# Designing a minibinder against a Rop-like protein

The surface covered by the binder lay along the helices of a Rop-like protein from Alphaproteobacteria. It offered a hydrophobic strip of leucine, methionine and aromatic side chains, bordered by charged residues. Every structure and outcome described here was computed, and none was measured at the bench.

Target sequence: MSGMELEDRLAVKLLAQAQALLGKAMNETLCTHPDRRLVRALVDEAQAMIAEFGDTYFEDTAAKDQAASG

Starting binder, 92 residues: SPAGEVNLSPEELAEILDRIDEALDRALDNGDLEAVEEAADLIARYLSDEEVYSNAETVKAYSRLPLMLWRYVRGKPVSKEEIKSYWREVRA

The predicted pose of the binder on its target:
Amino acid sequence: MSGMELEDRLAVKLLAQAQALLGKAMNETLCTHPDRRLVRALVDEAQAMIAEFGDTYFEDTAAKDQAASG
Amino acid sequence: SPAGEVNLSPEELAEILDRIDEALDRALDNGDLEAVEEAADLIARYLSDEEVYSNAETVKAYSRLPLMLWRYVRGKPVSKEEIKSYWREVRA
């Protein structure tokens, strides 16, 4: 908890946002007459966010380190 | 607060939107990750409102903004103009 880096705090918050989209999709699925198009839209958006989040947060230093080895 | 569990007044909602605007401008002008985090917190507070949370299109659209800002600050291929245009459409 204490000493958490800013970007790690951001990562938690962005994952929470994607989780909220999935939570809303789950709530819709639990309705008596679920709107499956809405469920798909929410899931597709969460999937896109997770992919873009991964491209941002997991951009490790491997590509940058390849030029600095020595 | 968990999403959709709060009842905010129209005045409080408007204040949050204005603060999001201010944080967005700082993130875009200064490349400030602290402003990105502030925007994320403000979005989460805005989406905590029961009536706001009931609108799936609002939840989808507002959830995207902090990630767009973060990607911009990290130098990913998203422009200041793209983010400003996106937010203008979402707020409208």
């Amino acid at each position: 908890m204490s000493g958490m880096e800013l970007e790690d705090r951001l990562a938690v918050k962005l994952l929470a946002q994607a989780q909220a989209l999935l939570g809303k999709a789950m709530n819709e699925t639990l309705c008596t007459h679920p709107d499956r198009r809405l469920v798909r839209a929410l899931v597709d958006e969460a999937q896109a966010m997770i992919a873009e989040f991964g491209d941002t947060y997991f951009e490790d230093t491997a590509a940058k380190d390849q030029a600095a080895s020595g | 607060s968990p999403a959709g569990e709060v009842n905010l007044s129209p005045e409080e909602l408007a204040e949050i939107l204005d603060r999001i605007d201010e944080a967005l401008d700082r993130a875009l002008d200064n490349g400030d990750l602290e402003a990105v985090e502030e925007a994320a917190d403000l979005i989460a507070r805005y989406l905590s409102d029961e009536e706001v949370y009931s609108n799936a299109e609002t939840v989808k659209a507002y959830s995207r903004l902090p990630l767009m800002l973060w990607r911009y600050v990290r130098g990913k291929p998203v422009s200041k103009e793209e983010i400003k245009s996106y937010w203008r459409e979402v707020r409208a």

In the starting model, the binder's fourth helix laid Pro66, Leu67 and Trp70 on the hydrophobic strip, while its Arg64, Arg71 and Arg74 paired with the acidic border. From the second helix, Glu37 and Asp41 met a basic patch formed by the target's Arg9 and Lys13. Each step applied one or more binder mutations to the current lead, the best design up to that point.

Step 1. The predicted effect of Tyr53Ser, in the third helix, was negative. Serine still touched the target's Lys24, but the hydrogen bond from this position's backbone to that lysine disappeared. A broad ring may support lysine's long side chain better than a small residue can. The starting design remained the current lead.

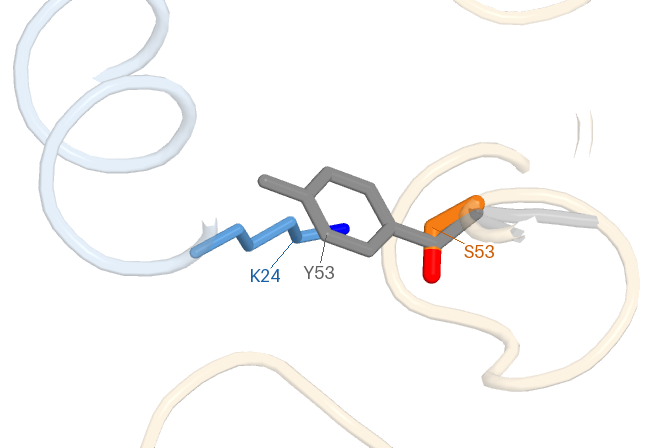
Tyr53Ser beside target Lys24, with the old binder laid onto the new pose, the old side chain gray, the new one orange and target residues blue. Throughout, dashed lines are the polar contacts of just the one model drawn; some don't hold up in repeat predictions, and the text doesn't count them.

Step 2. Arg64Gln/Arg74Met was disfavored by the calculation. These fourth-helix arginines had formed salt bridges with the target, Arg64 with Glu45 and Glu52, and Arg74 with Glu7 and Glu59. Their neutral replacements merely rested against Glu45 and Asp60, respectively. Losing positive charge opposite an acidic surface probably mattered, though neither mutation was tested alone.

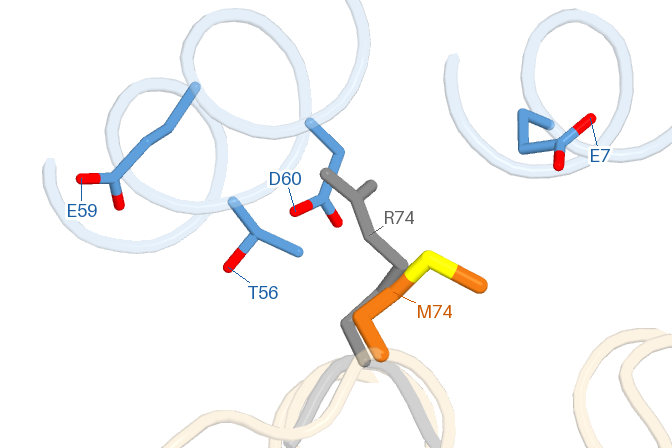
Arg74Met with target residues Glu7, Thr56, Glu59 and Asp60.

Step 3. Tyr53Glu/Arg71His was computed to be unfavorable. Glu53 gained a salt bridge with the target's Lys24. His71 preserved hydrogen bonds to the target's Thr56 and Glu52 backbone, but lacked arginine's salt bridge with Asp55. The new charge pair apparently could not make up for what the two mutations removed.

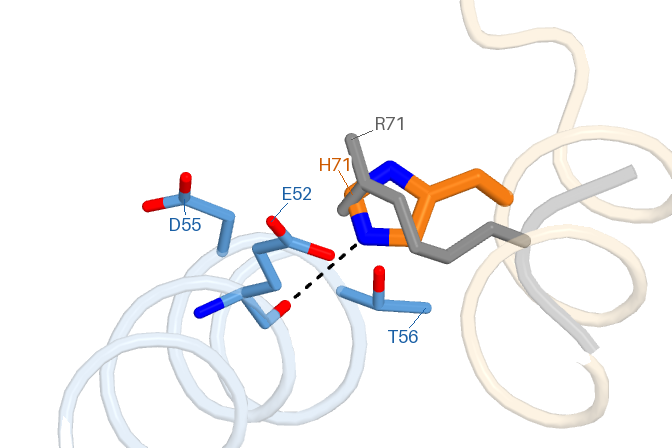
Arg71His near the target's Glu52, Asp55 and Thr56.

Step 4. With Ala56Tyr/Arg71Lys, the binder was predicted to bind more weakly. Tyr56, early in the fourth helix, hydrogen-bonded to the target's Glu28 but gave up alanine's contact with Leu42. Lys71 formed a salt bridge with target Glu52 in place of arginine's wider network, suggesting that preserving charge need not preserve a residue's role. Either mutation could have been responsible.

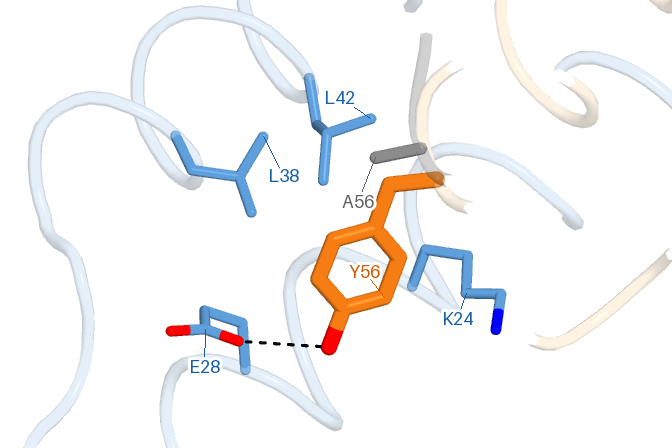
Ala56Tyr among target residues Lys24, Glu28, Leu38 and Leu42.

Step 5. Glu37Asp, in the second helix, was predicted to be harmless, though it brought no gain and was not kept. The shorter acid retained salt bridges with the target's Arg9 and Lys13, while its packing moved from Leu10 and Lys13 to Leu6. Charge seemed more important here than exact length.

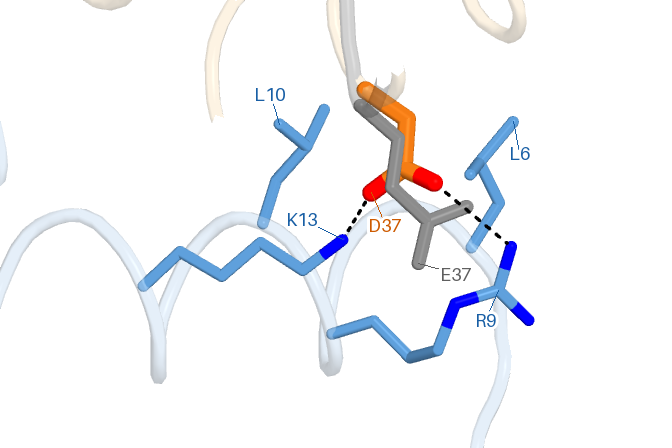
Glu37Asp facing the target's Leu6, Arg9, Leu10 and Lys13.

Step 6. Leu67Val/Lys76Glu had a strongly negative predicted effect. The binder could not be placed reliably, so only the old contacts offered clues. Leu67 had nestled against the target's Leu14, Met49, Glu52 and Phe53, and the loop residue Lys76 had paired with target Asp55 and Glu59. Shortening the first and reversing the charge of the second were both plausible causes.

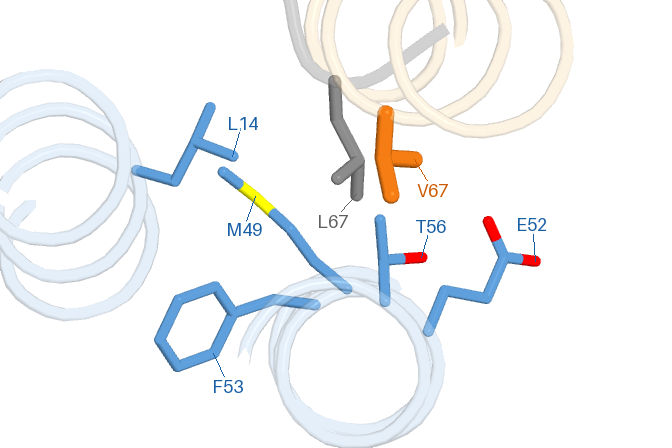
Leu67Val with target residues Leu14, Met49, Glu52, Phe53 and Thr56.

Step 7. The calculation disfavored Arg71Pro. Proline touched the target's Thr56 but made none of arginine's polar bonds, and the binder's neighboring Trp70 lost contact with target Phe53. Because proline lacks a backbone amide hydrogen, it may also have disturbed the fourth helix.

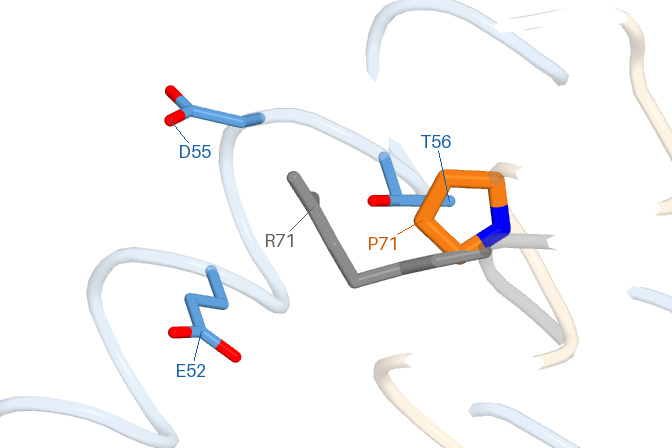
Arg71Pro opposite the target's Glu52, Asp55 and Thr56.

Step 8. Asn30Glu/Val59Met was predicted to be helpful, and both mutations passed into the current lead. Val59, in the fourth helix, had touched only the target's Lys24, whereas the longer methionine also reached Ala20 and Leu21. Position 30, in the first helix, had no lasting contact before or after. Added hydrophobic packing was the likelier explanation, but this step could not separate the two mutations.

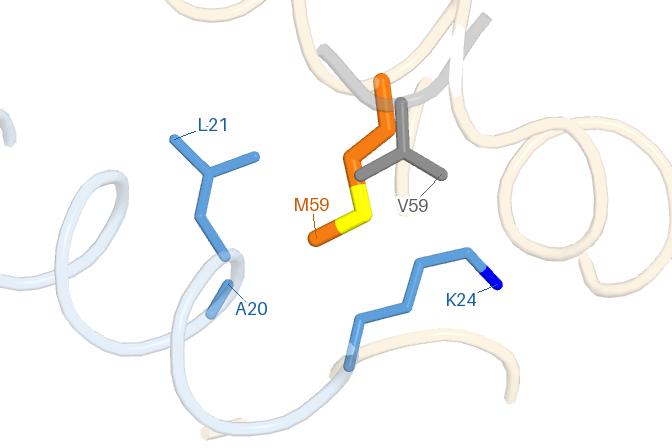
Val59Met beside target residues Ala20, Leu21 and Lys24.

Step 9. Glu37Trp/Arg64Met was computed to be highly unfavorable, and no dependable model of the complex emerged. Glu37 had paired with the target's Arg9 and Lys13, and Arg64 with its Glu45 and Glu52. Hydrophobic replacements could supply neither set of salt bridges, which may have loosened two binder helices at once.

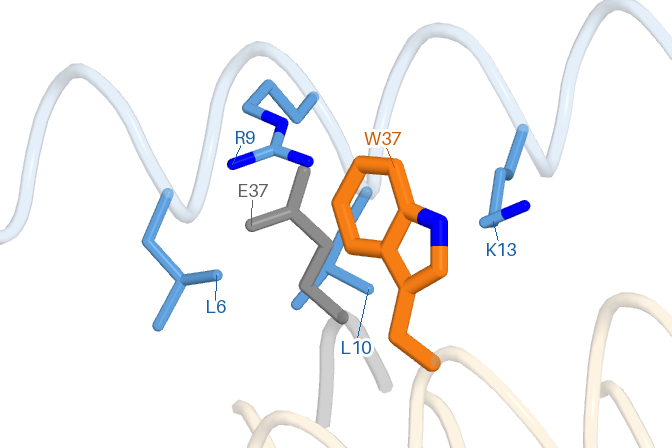
Glu37Trp with the target's Leu6, Arg9, Leu10 and Lys13.

Step 10. The Ser63Trp/Leu67Ala variant was predicted to bind much more weakly. In the middle of the fourth helix, Trp63 packed against the target's Gln17, Leu21 and Met49 and hydrogen-bonded to Glu45. Ala67, however, touched only target Glu52, no longer reaching Leu14, Met49 or Phe53. Bulk added one turn away apparently did not replace that hydrophobic cover.

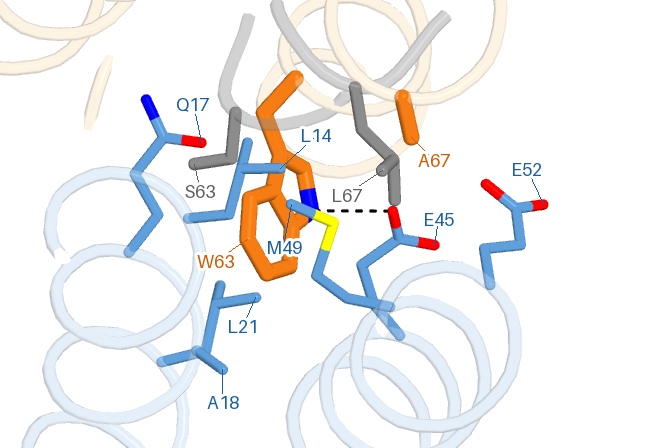
Ser63Trp/Leu67Ala with target residues including Leu14, Gln17, Leu21, Glu45, Met49 and Glu52.

Step 11. Lys60Ile/Ser63Ala was computed to be neutral and was not carried forward. Ile60 touched the same target residues as lysine had: Ala41, Leu42 and Glu45. Ala63 lost serine's hydrogen bond to target Gln17 but stayed against it and Met49. In this combination, neither the lysine's charge nor the serine's hydroxyl appeared essential.

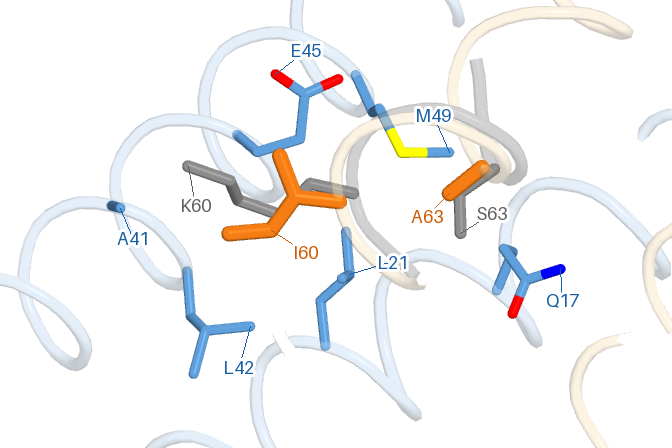
Lys60Ile/Ser63Ala near the target's Gln17, Leu21, Ala41, Leu42, Glu45 and Met49.

Step 12. Lys60Glu left the prediction about the same, and the current lead stood. The new acid lay near the like-charged target Glu45, and the binder shifted. Its Glu34 found target Arg9 and its Met59 reached Ala41 and Leu42, while its Leu33 left Leu6 and Glu7. These gains may have balanced the losses and the repulsion.

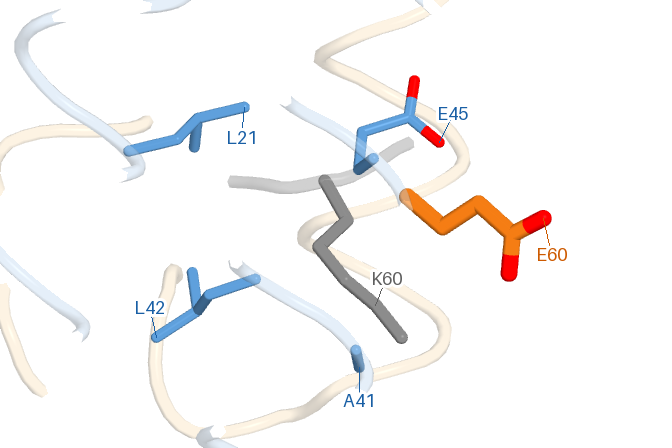
Lys60Glu beside target residues Leu21, Ala41, Leu42 and Glu45.

Step 13. Ser63Trp on its own was predicted to be harmful. The ring added packing against the target's Gln17 and Leu21, but serine's hydrogen bond to Gln17 was lost. Since alanine had been tolerated without that bond, excess bulk seemed the better explanation. The setback was smaller than in step 10, implying that Leu67Ala had carried its own cost there.

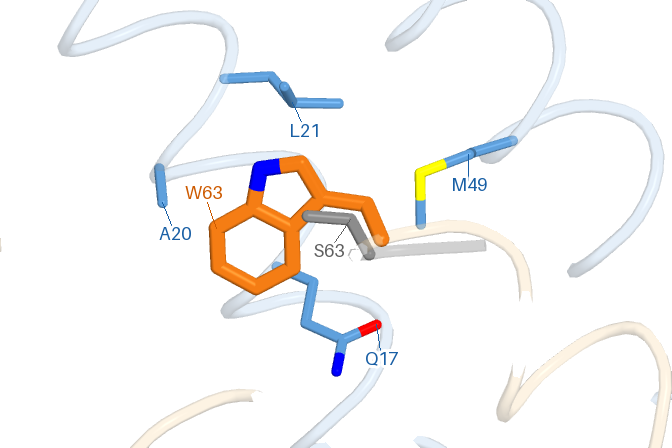
Ser63Trp among the target's Gln17, Ala20, Leu21 and Met49.

Step 14. Ser1Met, at the binder's amino terminus, was strongly disfavored by the calculation. Neither residue made a persistent contact with the target. Elsewhere, contacts were exchanged: binder Leu33 left target Leu6 and Glu7, for example, while binder Glu34 paired with Arg9. Similar changes had been tolerated in step 12, so the contacts did not explain this result.

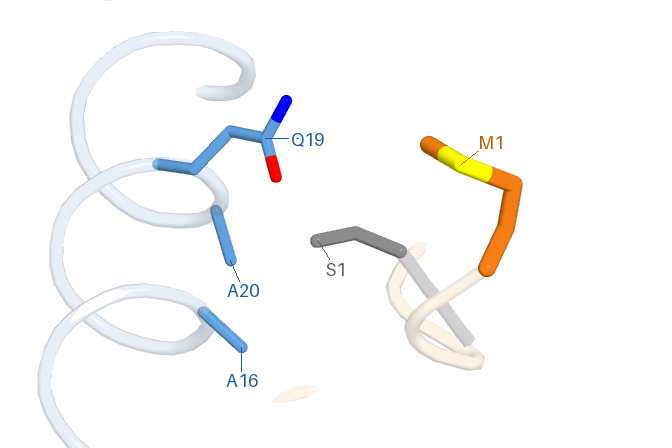
Ser1Met shown with target residues Ala16, Gln19 and Ala20.

Step 15. For Ala56Lys, the predicted effect was negative. Alanine had only grazed the target's Lys24, Leu38 and Leu42, whereas lysine packed against Leu38 and formed a salt bridge with Glu28. As in step 4, a larger residue reached Glu28 in a design that fared worse, suggesting that this site suited a small side chain.

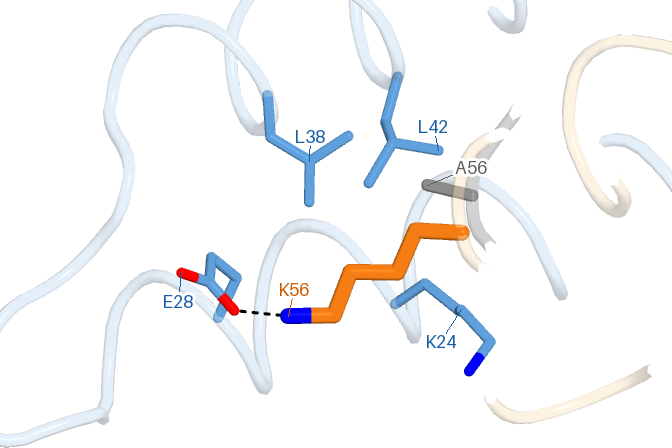
Ala56Lys near the target's Lys24, Glu28, Leu38 and Leu42.

Step 16. The Lys60His variant was predicted to bind more tightly and became the current lead. Histidine hydrogen-bonded to the target's Glu45, giving up lysine's packing against Ala41 and Leu42. The binder also moved, bringing its Leu47 onto target Gln17 and its Glu34 to Arg9, while its Leu33 lost contact. Since a shift had brought no gain in step 12, the new hydrogen bond may have made the difference.

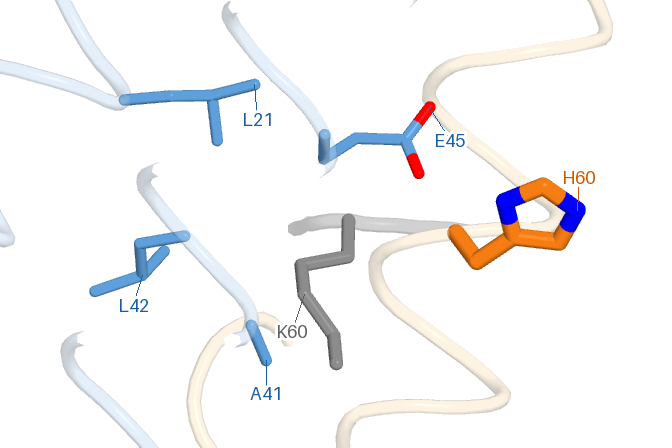
Lys60His with target residues Leu21, Ala41, Leu42 and Glu45.

Step 17. Met59Val, which restored the starting residue, was computed to be unfavorable. In the shifted pose, methionine had spanned the target's Leu21, Ala41, Leu42 and Glu45, but valine reached only the last two. This single reversal supported the inference from step 8 that methionine's reach was useful.

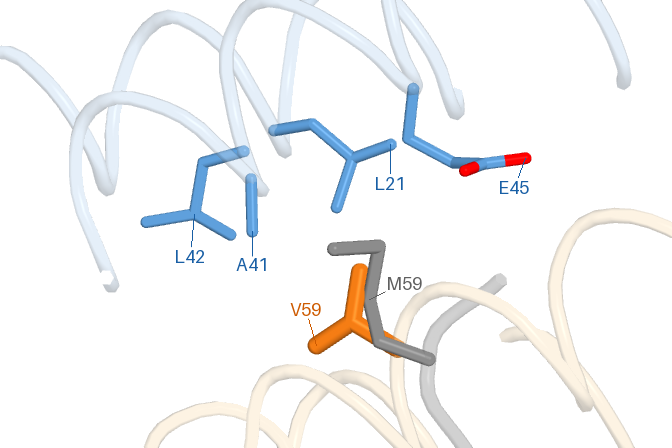
Met59Val facing the target's Leu21, Ala41, Leu42 and Glu45.

Step 18. Tyr53Ala was predicted to be very harmful. Alanine still touched the target's Lys24, but binder Leu47 lost target Gln17, and binder Met59 lost Ala41 and Glu45. Together with step 1, this suggested that the large ring helped to seat the surrounding interface, beyond making its own contact.

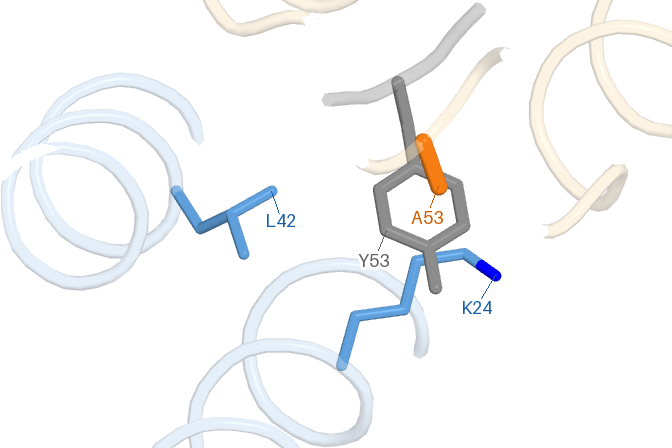
Tyr53Ala beside target residues Lys24 and Leu42.

Step 19. The calculation strongly disfavored Leu47His/Trp70Met. His47, in the second helix, hydrogen-bonded to the target's Gln17 and touched Leu21. Met70 kept most of tryptophan's partners on the target but lost Leu10 and the hydrogen bond to the Glu7 backbone. A flexible chain probably filled this site less well than the broad ring, although His47 could have shared the blame.

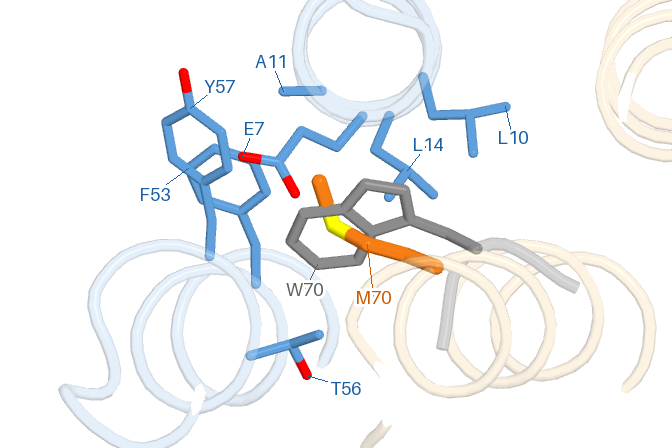
Trp70Met among the target's Glu7, Leu10, Ala11, Leu14, Phe53, Thr56 and Tyr57.

The best design overall came from step 16 and carried Asn30Glu/Val59Met/Lys60His. It was computed to be far more favorable than the start, with a confidently modelled interface.

Final binder: SPAGEVNLSPEELAEILDRIDEALDRALDEGDLEAVEEAADLIARYLSDEEVYSNAETMHAYSRLPLMLWRYVRGKPVSKEEIKSYWREVRA

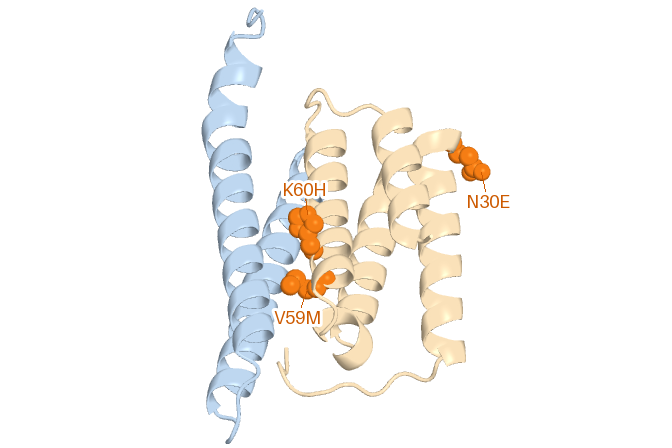
The final complex, with the target pale blue, the binder pale orange and side chains that differ from the start as orange spheres.

Taken together, the predictions favored a binder that covered the target's hydrophobic strip with large nonpolar side chains. Its Trp70 lay against the target's Leu10, Leu14, Phe53 and Tyr57, its Leu67 against Leu14 and Met49, and its Met59 against Leu21, Ala41 and Leu42. They also favored tyrosine at binder position 53, beside target Lys24, and small residues at 56 and 63. Position 60 accepted several chemistries, but histidine, hydrogen-bonded to target Glu45, fared best.

Around that core, the favored design matched the target's charges. Binder acids at 34, 37 and 41 faced the patch formed by Arg9 and Lys13, with either acid serving at 37. Basic residues at 64, 74 and 76 faced the target's Glu52, Glu7 and Asp60, and binder Arg71 hydrogen-bonded to Thr56. Much of the evidence for these charges, as for Leu67 and Trp70, came from paired mutations. The predictions argued against stripping those charges, shrinking the large interface residues, crowding the small positions or putting proline in the fourth helix.